# Minibinder variants against the toxin CcdB

The target is the toxin CcdB from Enterobacterales.

Target sequence: MQYFIYRNTNKNSEYPFLIDAQSEIIGELASRIVIPLYPVNLFKKNQVKRLNPVITVEGEEYLVMTHEMASVRESLLGDQVMDAHVYRQRIKDSIDFIFDGF

Starting binder sequence: MKELREAFLKEGLKKLKPTLKMMLEEGMEEDSVLAFVPTFVFLKMAKEMTKKGAKDTRAFEPTPEEREEMKERAREALN

Predicted structure:
Amino acid sequence: MQYFIYRNTNKNSEYPFLIDAQSEIIGELASRIVIPLYPVNLFKKNQVKRLNPVITVEGEEYLVMTHEMASVRESLLGDQVMDAHVYRQRIKDSIDFIFDGF
Amino acid sequence: MKELREAFLKEGLKKLKPTLKMMLEEGMEEDSVLAFVPTFVFLKMAKEMTKKGAKDTRAFEPTPEEREEMKERAREALN
């Protein structure tokens, strides 16, 4: 479901959560376009805040890794963790940044 | 498909050049900055092909080799 956050079922992944970004990019499909989330506490590089906004999931801060958006099979989306609609504008702005630049 | 991808790559290199330069100036790692281009191309391909009836966007993910080629094109465009 668009703008819901799911657990990543790939236990070897460095990205514990995924945002379903499907409707911001394209309509309903057999695959899902997702944005991976990365823990802020583990991130050691500089980032552009507009591209990688920070959101809170289960009490911890995560970077929205918009430039690492990918198409995945639906089985990669595990348990539904939260409705991220409160962050919709931040996420939408980061996607627009990819398409349009600054 | 190959022709459309090349067209989107050329569009991205021209359109995004100022943005890529700004990201480098703000200290973003070069590999991450260059990765912006294959992501742009993927999303443009996914958007266009679903308008034409495609049902699965995984087919439009660039391969690792294609990603590196696009990054090299972006590096050359920034020089």
């Amino acid at each position: 479901m668009q703008y819901f956050i799911y657990r990543n079922t790939n236990k070897n992944s460095e990205y514990p959560f995924l945002i379903d970004a499907q409707s911001e990019i394209i309509g309903e499909l057999a695959s899902r376009i997702v944005i991976p989330l990365y823990p802020v506490n583990l991130f050691k590089k500089n980032q552009v805040k507009r591209l990688n906004p920070v959101i809170t999931v289960e009490g911890e801060e995560y970077l929205v890794m918009t430039h690492e958006m990918a198409s995945v099979r639906e089985s990669l989306l595990g348990d539904q963790v939260m409705d991220a609609h409160v962050y919709r504008q931040r996420i939408k702005d980061s996607i627009d940044f990819i398409f349009d630049g600054f | 498909m190959k022709e459309l991808r090349e067209a989107f790559l050329k569009e991205g290199l021209k359109k995004l050049k100022p943005t890529l330069k700004m990201m480098l100036e703000e200290g973003m790692e070069e590999d991450s900055v260059l990765a912006f281009v294959p992501t742009f191309v993927f999303l443009k391909m996914a958007k266009e092909m679903t308008k034409k009836g495609a049902k699965d966007t995984r087919a439009f993910e660039p391969t690792p080799e294609e990603r590196e080629e696009m990054k090299e094109r972006a590096r050359e465009a920034l020089n």

All structures and outcomes here are computed predictions, and none has been checked by experiment.

## 1. Glu61Asn

Glu61Asn, in the binder loop after helix 2, is predicted to stabilize the complex greatly. Both side chains hydrogen-bond to the backbone of target Ser71, but glutamate lies against Ala70, while the shorter, neutral asparagine lies against Ser71 itself. A compact amide may fit this strand more closely. Elsewhere, binder Thr39 gains contact with target Ile98, while binder Leu43 and Thr50 lose target Ile25 and Leu29, respectively. This mutant becomes the working design.

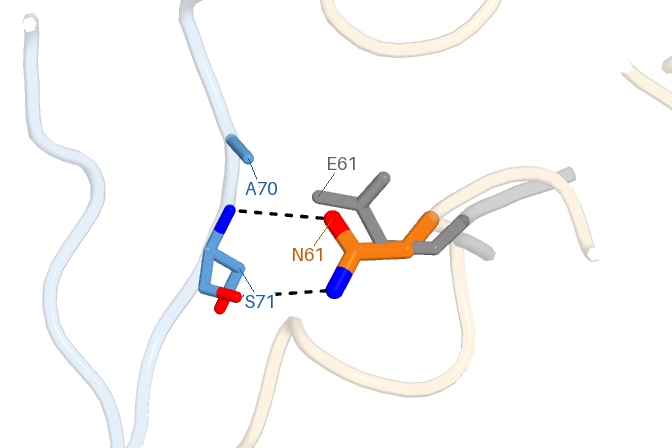
Glu61Asn beside target Ala70 and Ser71, with the old side chain in gray, the new one in orange and target residues in blue. Here and below, any dashes link polar atoms that lie close in one sampled model; only those that persist from model to model count as bonds in the text.

## 2. Asn61Tyr

Asn61Tyr ranks worse than the working design. Tyrosine rests against target Ala70 and gives up both the hydrogen bond and the close contact with Ser71. The ring is probably too long to place its polar group where the amide sits, and a new contact between binder Ser32 and target His67 does not appear to compensate. Asn61 stays.

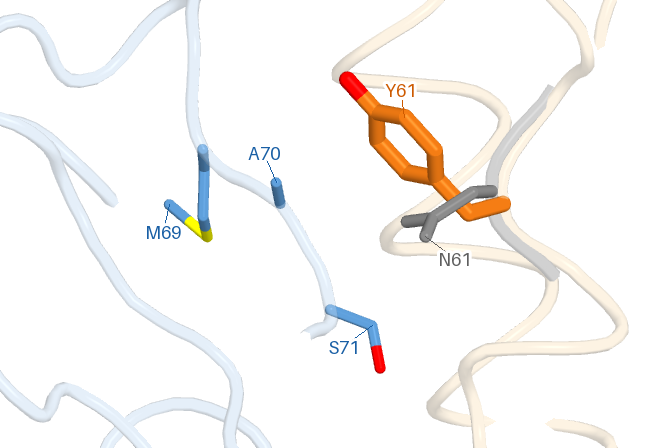
Asn61Tyr with target Met69, Ala70 and Ser71.

## 3. Asn61Ser

The predicted effect of Asn61Ser is strongly negative. Serine keeps the hydrogen bond to the backbone of target Ser71 but loses the packing against that residue, which suggests that the bond alone is not enough.

Distant contacts shift too, so the cause may not be purely local. Binder Thr19, Ala35 and Phe42 gain contacts, while binder Lys15 loses its salt bridge to target Asp100, and binder Met22 and Phe40 part from target Phe102 and Ile98. The change is dropped.

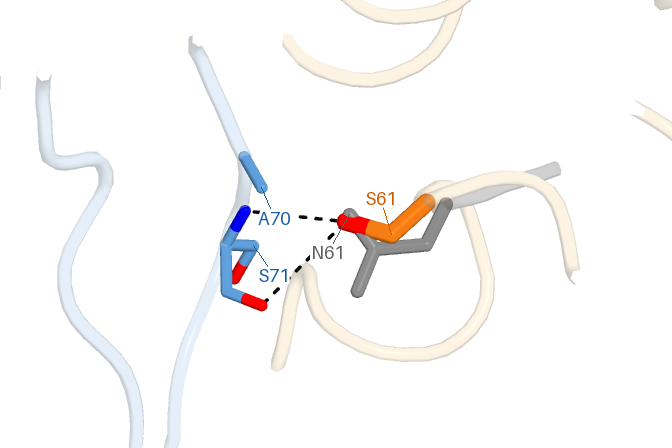
Asn61Ser next to target Ala70 and Ser71.

## 4. Ala35Gln

Ala35Gln, in binder helix 2, is predicted to be helpful. Alanine only grazes His67 in a target loop, whereas glutamine is long enough to lie against it. The benefit plausibly comes from covering more of the histidine with a flexible, polar side chain. Gln35 joins Asn61 in the working design.

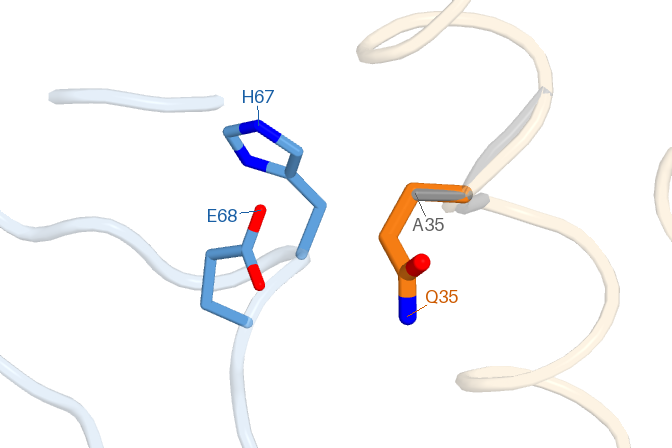
Ala35Gln with target His67 and Glu68.

## 5. Phe42Arg

Phe42Arg, also in helix 2, is predicted to destabilize the complex severely. Phenylalanine covers target Ile33, Ala70 and Ser71, a largely nonpolar patch on the strands. The mutant cannot be placed reliably on the target, so its contacts are unknown. A likely explanation is that the patch needs a hydrophobic partner and offers nothing to offset a buried charge. Phe42 is kept.

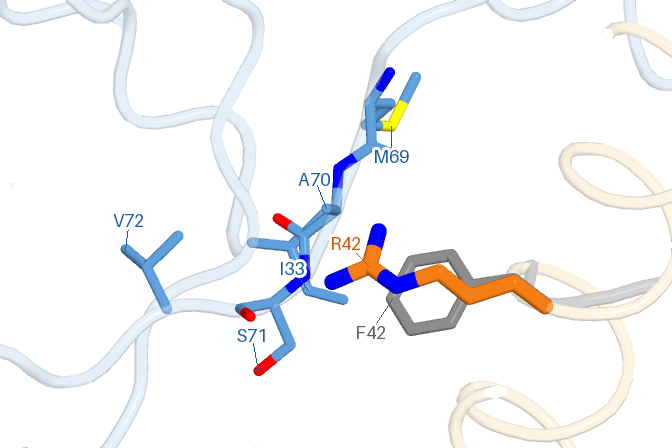
Phe42Arg laid onto the earlier design's pose, with target Ile33, Met69, Ala70, Ser71 and Val72.

## 6. Phe36Val

With Phe36Val in helix 2, the mutant ranks better. Phenylalanine reaches target Leu51, Phe97 and Ile98, while valine retains only Ile98, so the contacts do not explain the gain. The ring may crowd this hydrophobic site in a way that the smaller side chain avoids. The working design now carries Gln35, Val36 and Asn61.

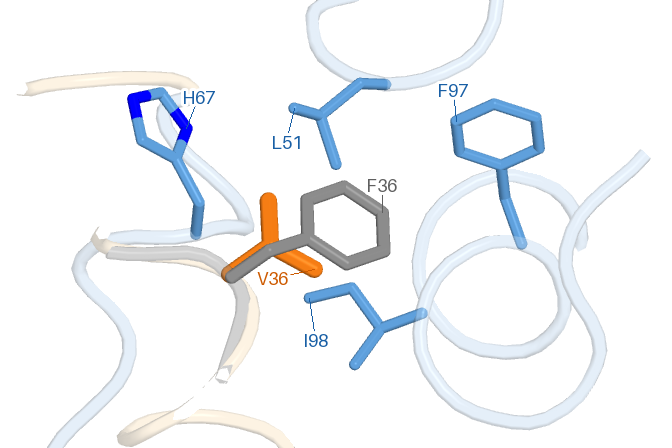
Phe36Val among target Leu51, His67, Phe97 and Ile98.

## 7. Gln35Tyr

Gln35Tyr is predicted to be harmful. Tyrosine preserves the contact with target His67 and adds one with Glu68, so lost contact is not the evident cause. A rigid, bulky ring may adapt to this polar loop less well than glutamine does. Gln35 remains.

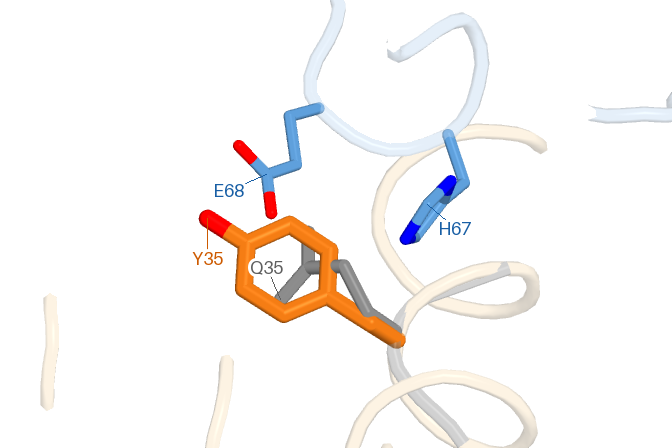
Gln35Tyr beside target His67 and Glu68.

## 8. Arg58His

Arg58His, in the loop after helix 2, is inferior by the score. Histidine keeps the main-chain hydrogen bond to target Ser71 and still lies along Ser71, Val72 and Arg73, but no longer reaches Ser31. Binder Asp56 also gains a salt bridge to target Arg73. These shifts offer no clear explanation, although the ring may sit awkwardly against the strand. Arg58 is retained.

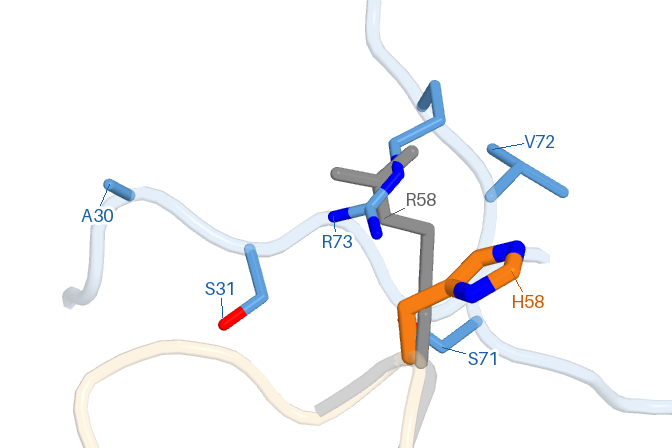
Arg58His with target Ala30, Ser31, Ser71, Val72 and Arg73.

## 9. Thr57Pro

Thr57Pro, in the same loop, has a negative predicted effect. Threonine hydrogen-bonds to target Ser31 and Ser71 through its side chain, and to Ser31 through its backbone as well. Proline, with neither a hydroxyl nor a backbone NH, simply rests against target Leu29 and Ser71. Losing the bonds to the two serines is the probable cost, and Thr57 stays.

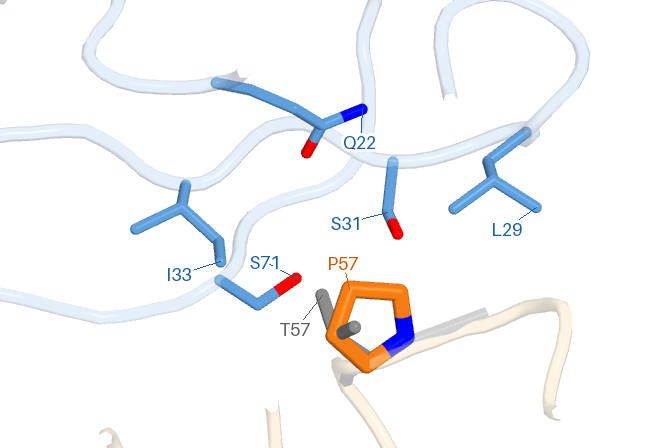
Thr57Pro among target Gln22, Leu29, Ser31, Ile33 and Ser71.

## 10. Glu26Asp

Glu26Asp, at the end of binder helix 1, ranks worse. Both acidic side chains make only glancing contact with target Val48, so the interface does not account for the result. Aspartate's weaker tendency to form a helix is one possible reason. The change is not carried forward.

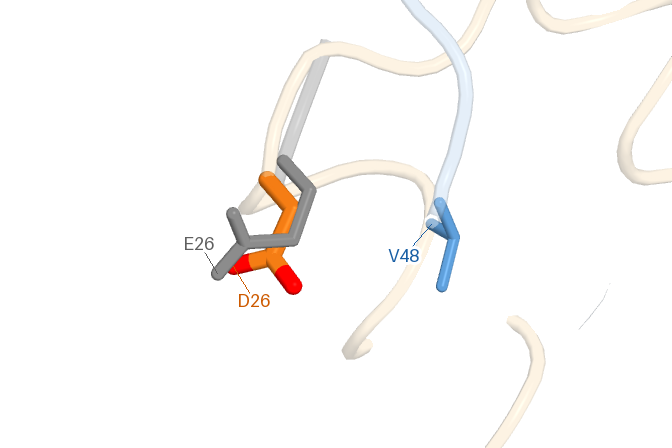
Glu26Asp near target Val48.

## 11. Thr19Ile

Thr19Ile, in helix 1, is predicted to be harmless but brings no gain. Threonine touches target Phe97, Gly101 and Phe102 and hydrogen-bonds to the Phe102 backbone, while isoleucine keeps only Phe97 and Gly101. Binder Met22 also loses target Phe102, and the salt bridge from binder Lys15 to target Asp100 becomes a simple contact. The added nonpolar surface may offset these losses. The working design keeps Thr19.

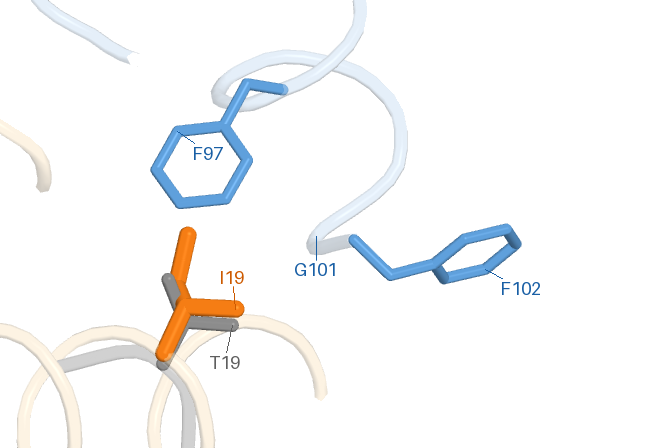
Thr19Ile with target Phe97, Gly101 and Phe102.

## 12. Arg58Ser

Arg58Ser ranks about level with the working design. Serine gives up arginine's packing against target Ser31, Ser71, Val72 and Arg73 but preserves the main-chain hydrogen bond to Ser71. Next to it, binder Thr57 gains contact with target Ile33. The long side chain thus seems dispensable, which also makes the lost Ser31 contact an unlikely explanation for the histidine result. Arg58 stays.

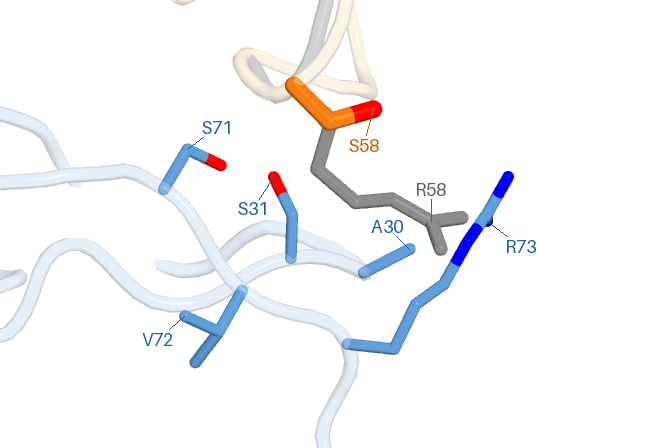
Arg58Ser beside target Ala30, Ser31, Ser71, Val72 and Arg73.

## 13. Gln35Asn

The predicted effect of Gln35Asn is neutral. Where glutamine lies against target His67, the shorter amide forms a hydrogen bond to that residue's backbone. The two ways of engaging the histidine appear to be worth about the same, and Gln35 is kept.

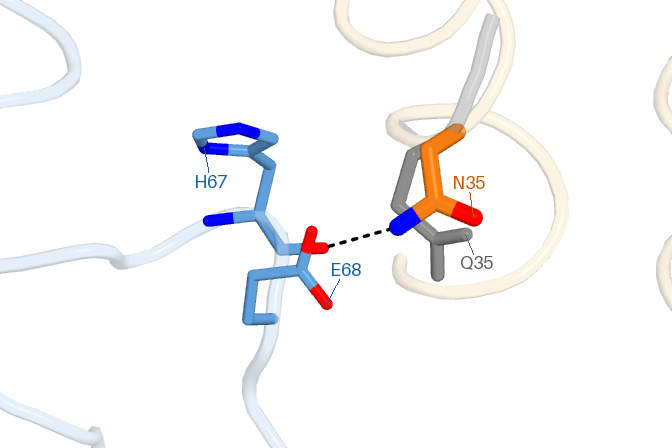
Gln35Asn next to target His67 and Glu68.

## 14. Arg58Gly

Arg58Gly ranks far worse. Like serine, glycine loses arginine's packing and retains the main-chain hydrogen bond to target Ser71, so the contacts at this position cannot explain why the two fare so differently. Glycine's extra backbone freedom may loosen the binder loop that presents Thr57 and Asn61 to the target. The change is discarded.

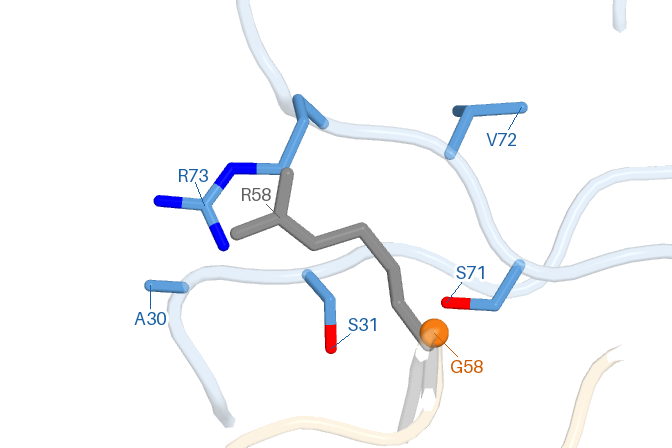
Arg58Gly with target Ala30, Ser31, Ser71, Val72 and Arg73.

## 15. Lys55Leu

Lys55Leu, earlier in that loop, is predicted to destabilize the complex. Lysine only brushes target Leu29 and Ala30, while leucine makes fuller contact with Leu29, which leaves the decline unexplained. If this position is mostly exposed to water, a charged side chain may suit it better than a hydrophobic one. Lys55 remains.

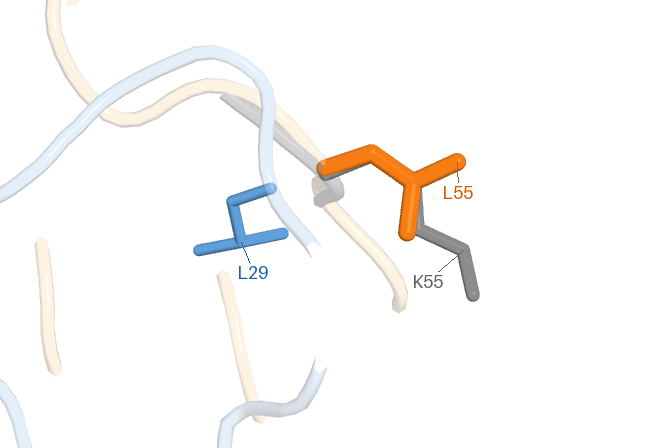
Lys55Leu near target Leu29.

## 16. Leu43Trp

Leu43Trp, in helix 2, is neither superior nor inferior by the score. Tryptophan keeps leucine's contacts with target Met69 and Phe99 and extends to Ile33, and binder Phe42 gains target Met69. Meanwhile, binder Lys15 loses its salt bridge to target Asp100, and binder Thr19 loses its packing against target Gly101 and Phe102. The larger ring may fill this hydrophobic site at the expense of the fit along helix 1. Leu43 is retained.

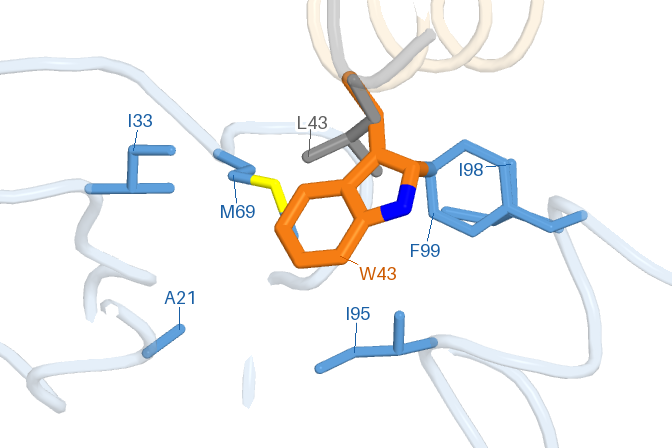
Leu43Trp among target Ala21, Ile33, Met69, Ile95, Ile98 and Phe99.

## Final design

The best design overall combines Ala35Gln, Phe36Val and Glu61Asn. It ranks far better than the starting binder, and its interface is predicted with confidence.

Final binder sequence: MKELREAFLKEGLKKLKPTLKMMLEEGMEEDSVLQVVPTFVFLKMAKEMTKKGAKDTRAFNPTPEEREEMKERAREALN

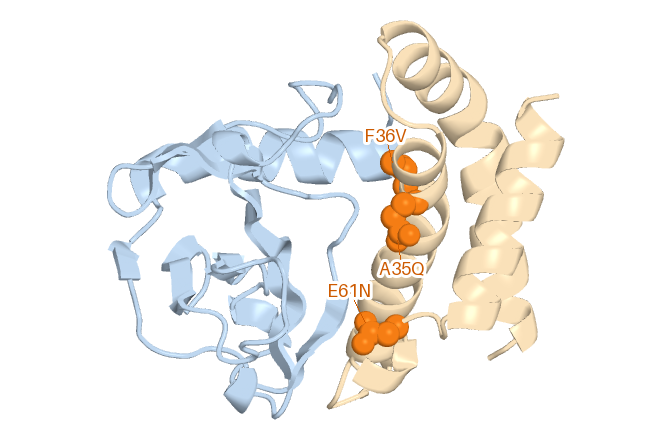
The whole final complex, with the target in pale blue, the binder in pale orange and the side chains that differ from the start as orange spheres.

## What CcdB wants from a binder

The predictions favor a polar binder loop that hydrogen-bonds to target Ser31 and Ser71. Asparagine is the best residue tried at binder position 61, where it both bonds to Ser71 and lies against it, and threonine at 57 links the two serines. Position 58 seems to act mainly through its backbone, with arginine and serine serving about equally well.

They also favor a hydrophobic face on helix 2. Binder Phe42 covers target Ile33, Ala70 and Ser71, leucine or tryptophan at 43 meets target Met69 and Phe99, and valine is preferred to phenylalanine at 36, beside target Ile98. At binder position 35, an amide, either glutamine or asparagine, suits target His67.

On helix 1, position 19 accepts threonine or isoleucine against the target's C-terminus. The modelled interface also pairs binder Phe40 with target Ile98 and Phe99, binder Met22 and Met23 with target Phe97, and binder Lys15 and Glu29 with target Asp100 and Lys45, though these positions are not varied here.

The predictions weigh most heavily against arginine at binder position 42, glycine at 58 and serine at 61. They also disfavor tyrosine at 35 or 61, proline at 57, histidine at 58, leucine at 55 and aspartate at 26. Extra contact alone is a poor guide on this target, since several changes that add it rank no better, or rank worse.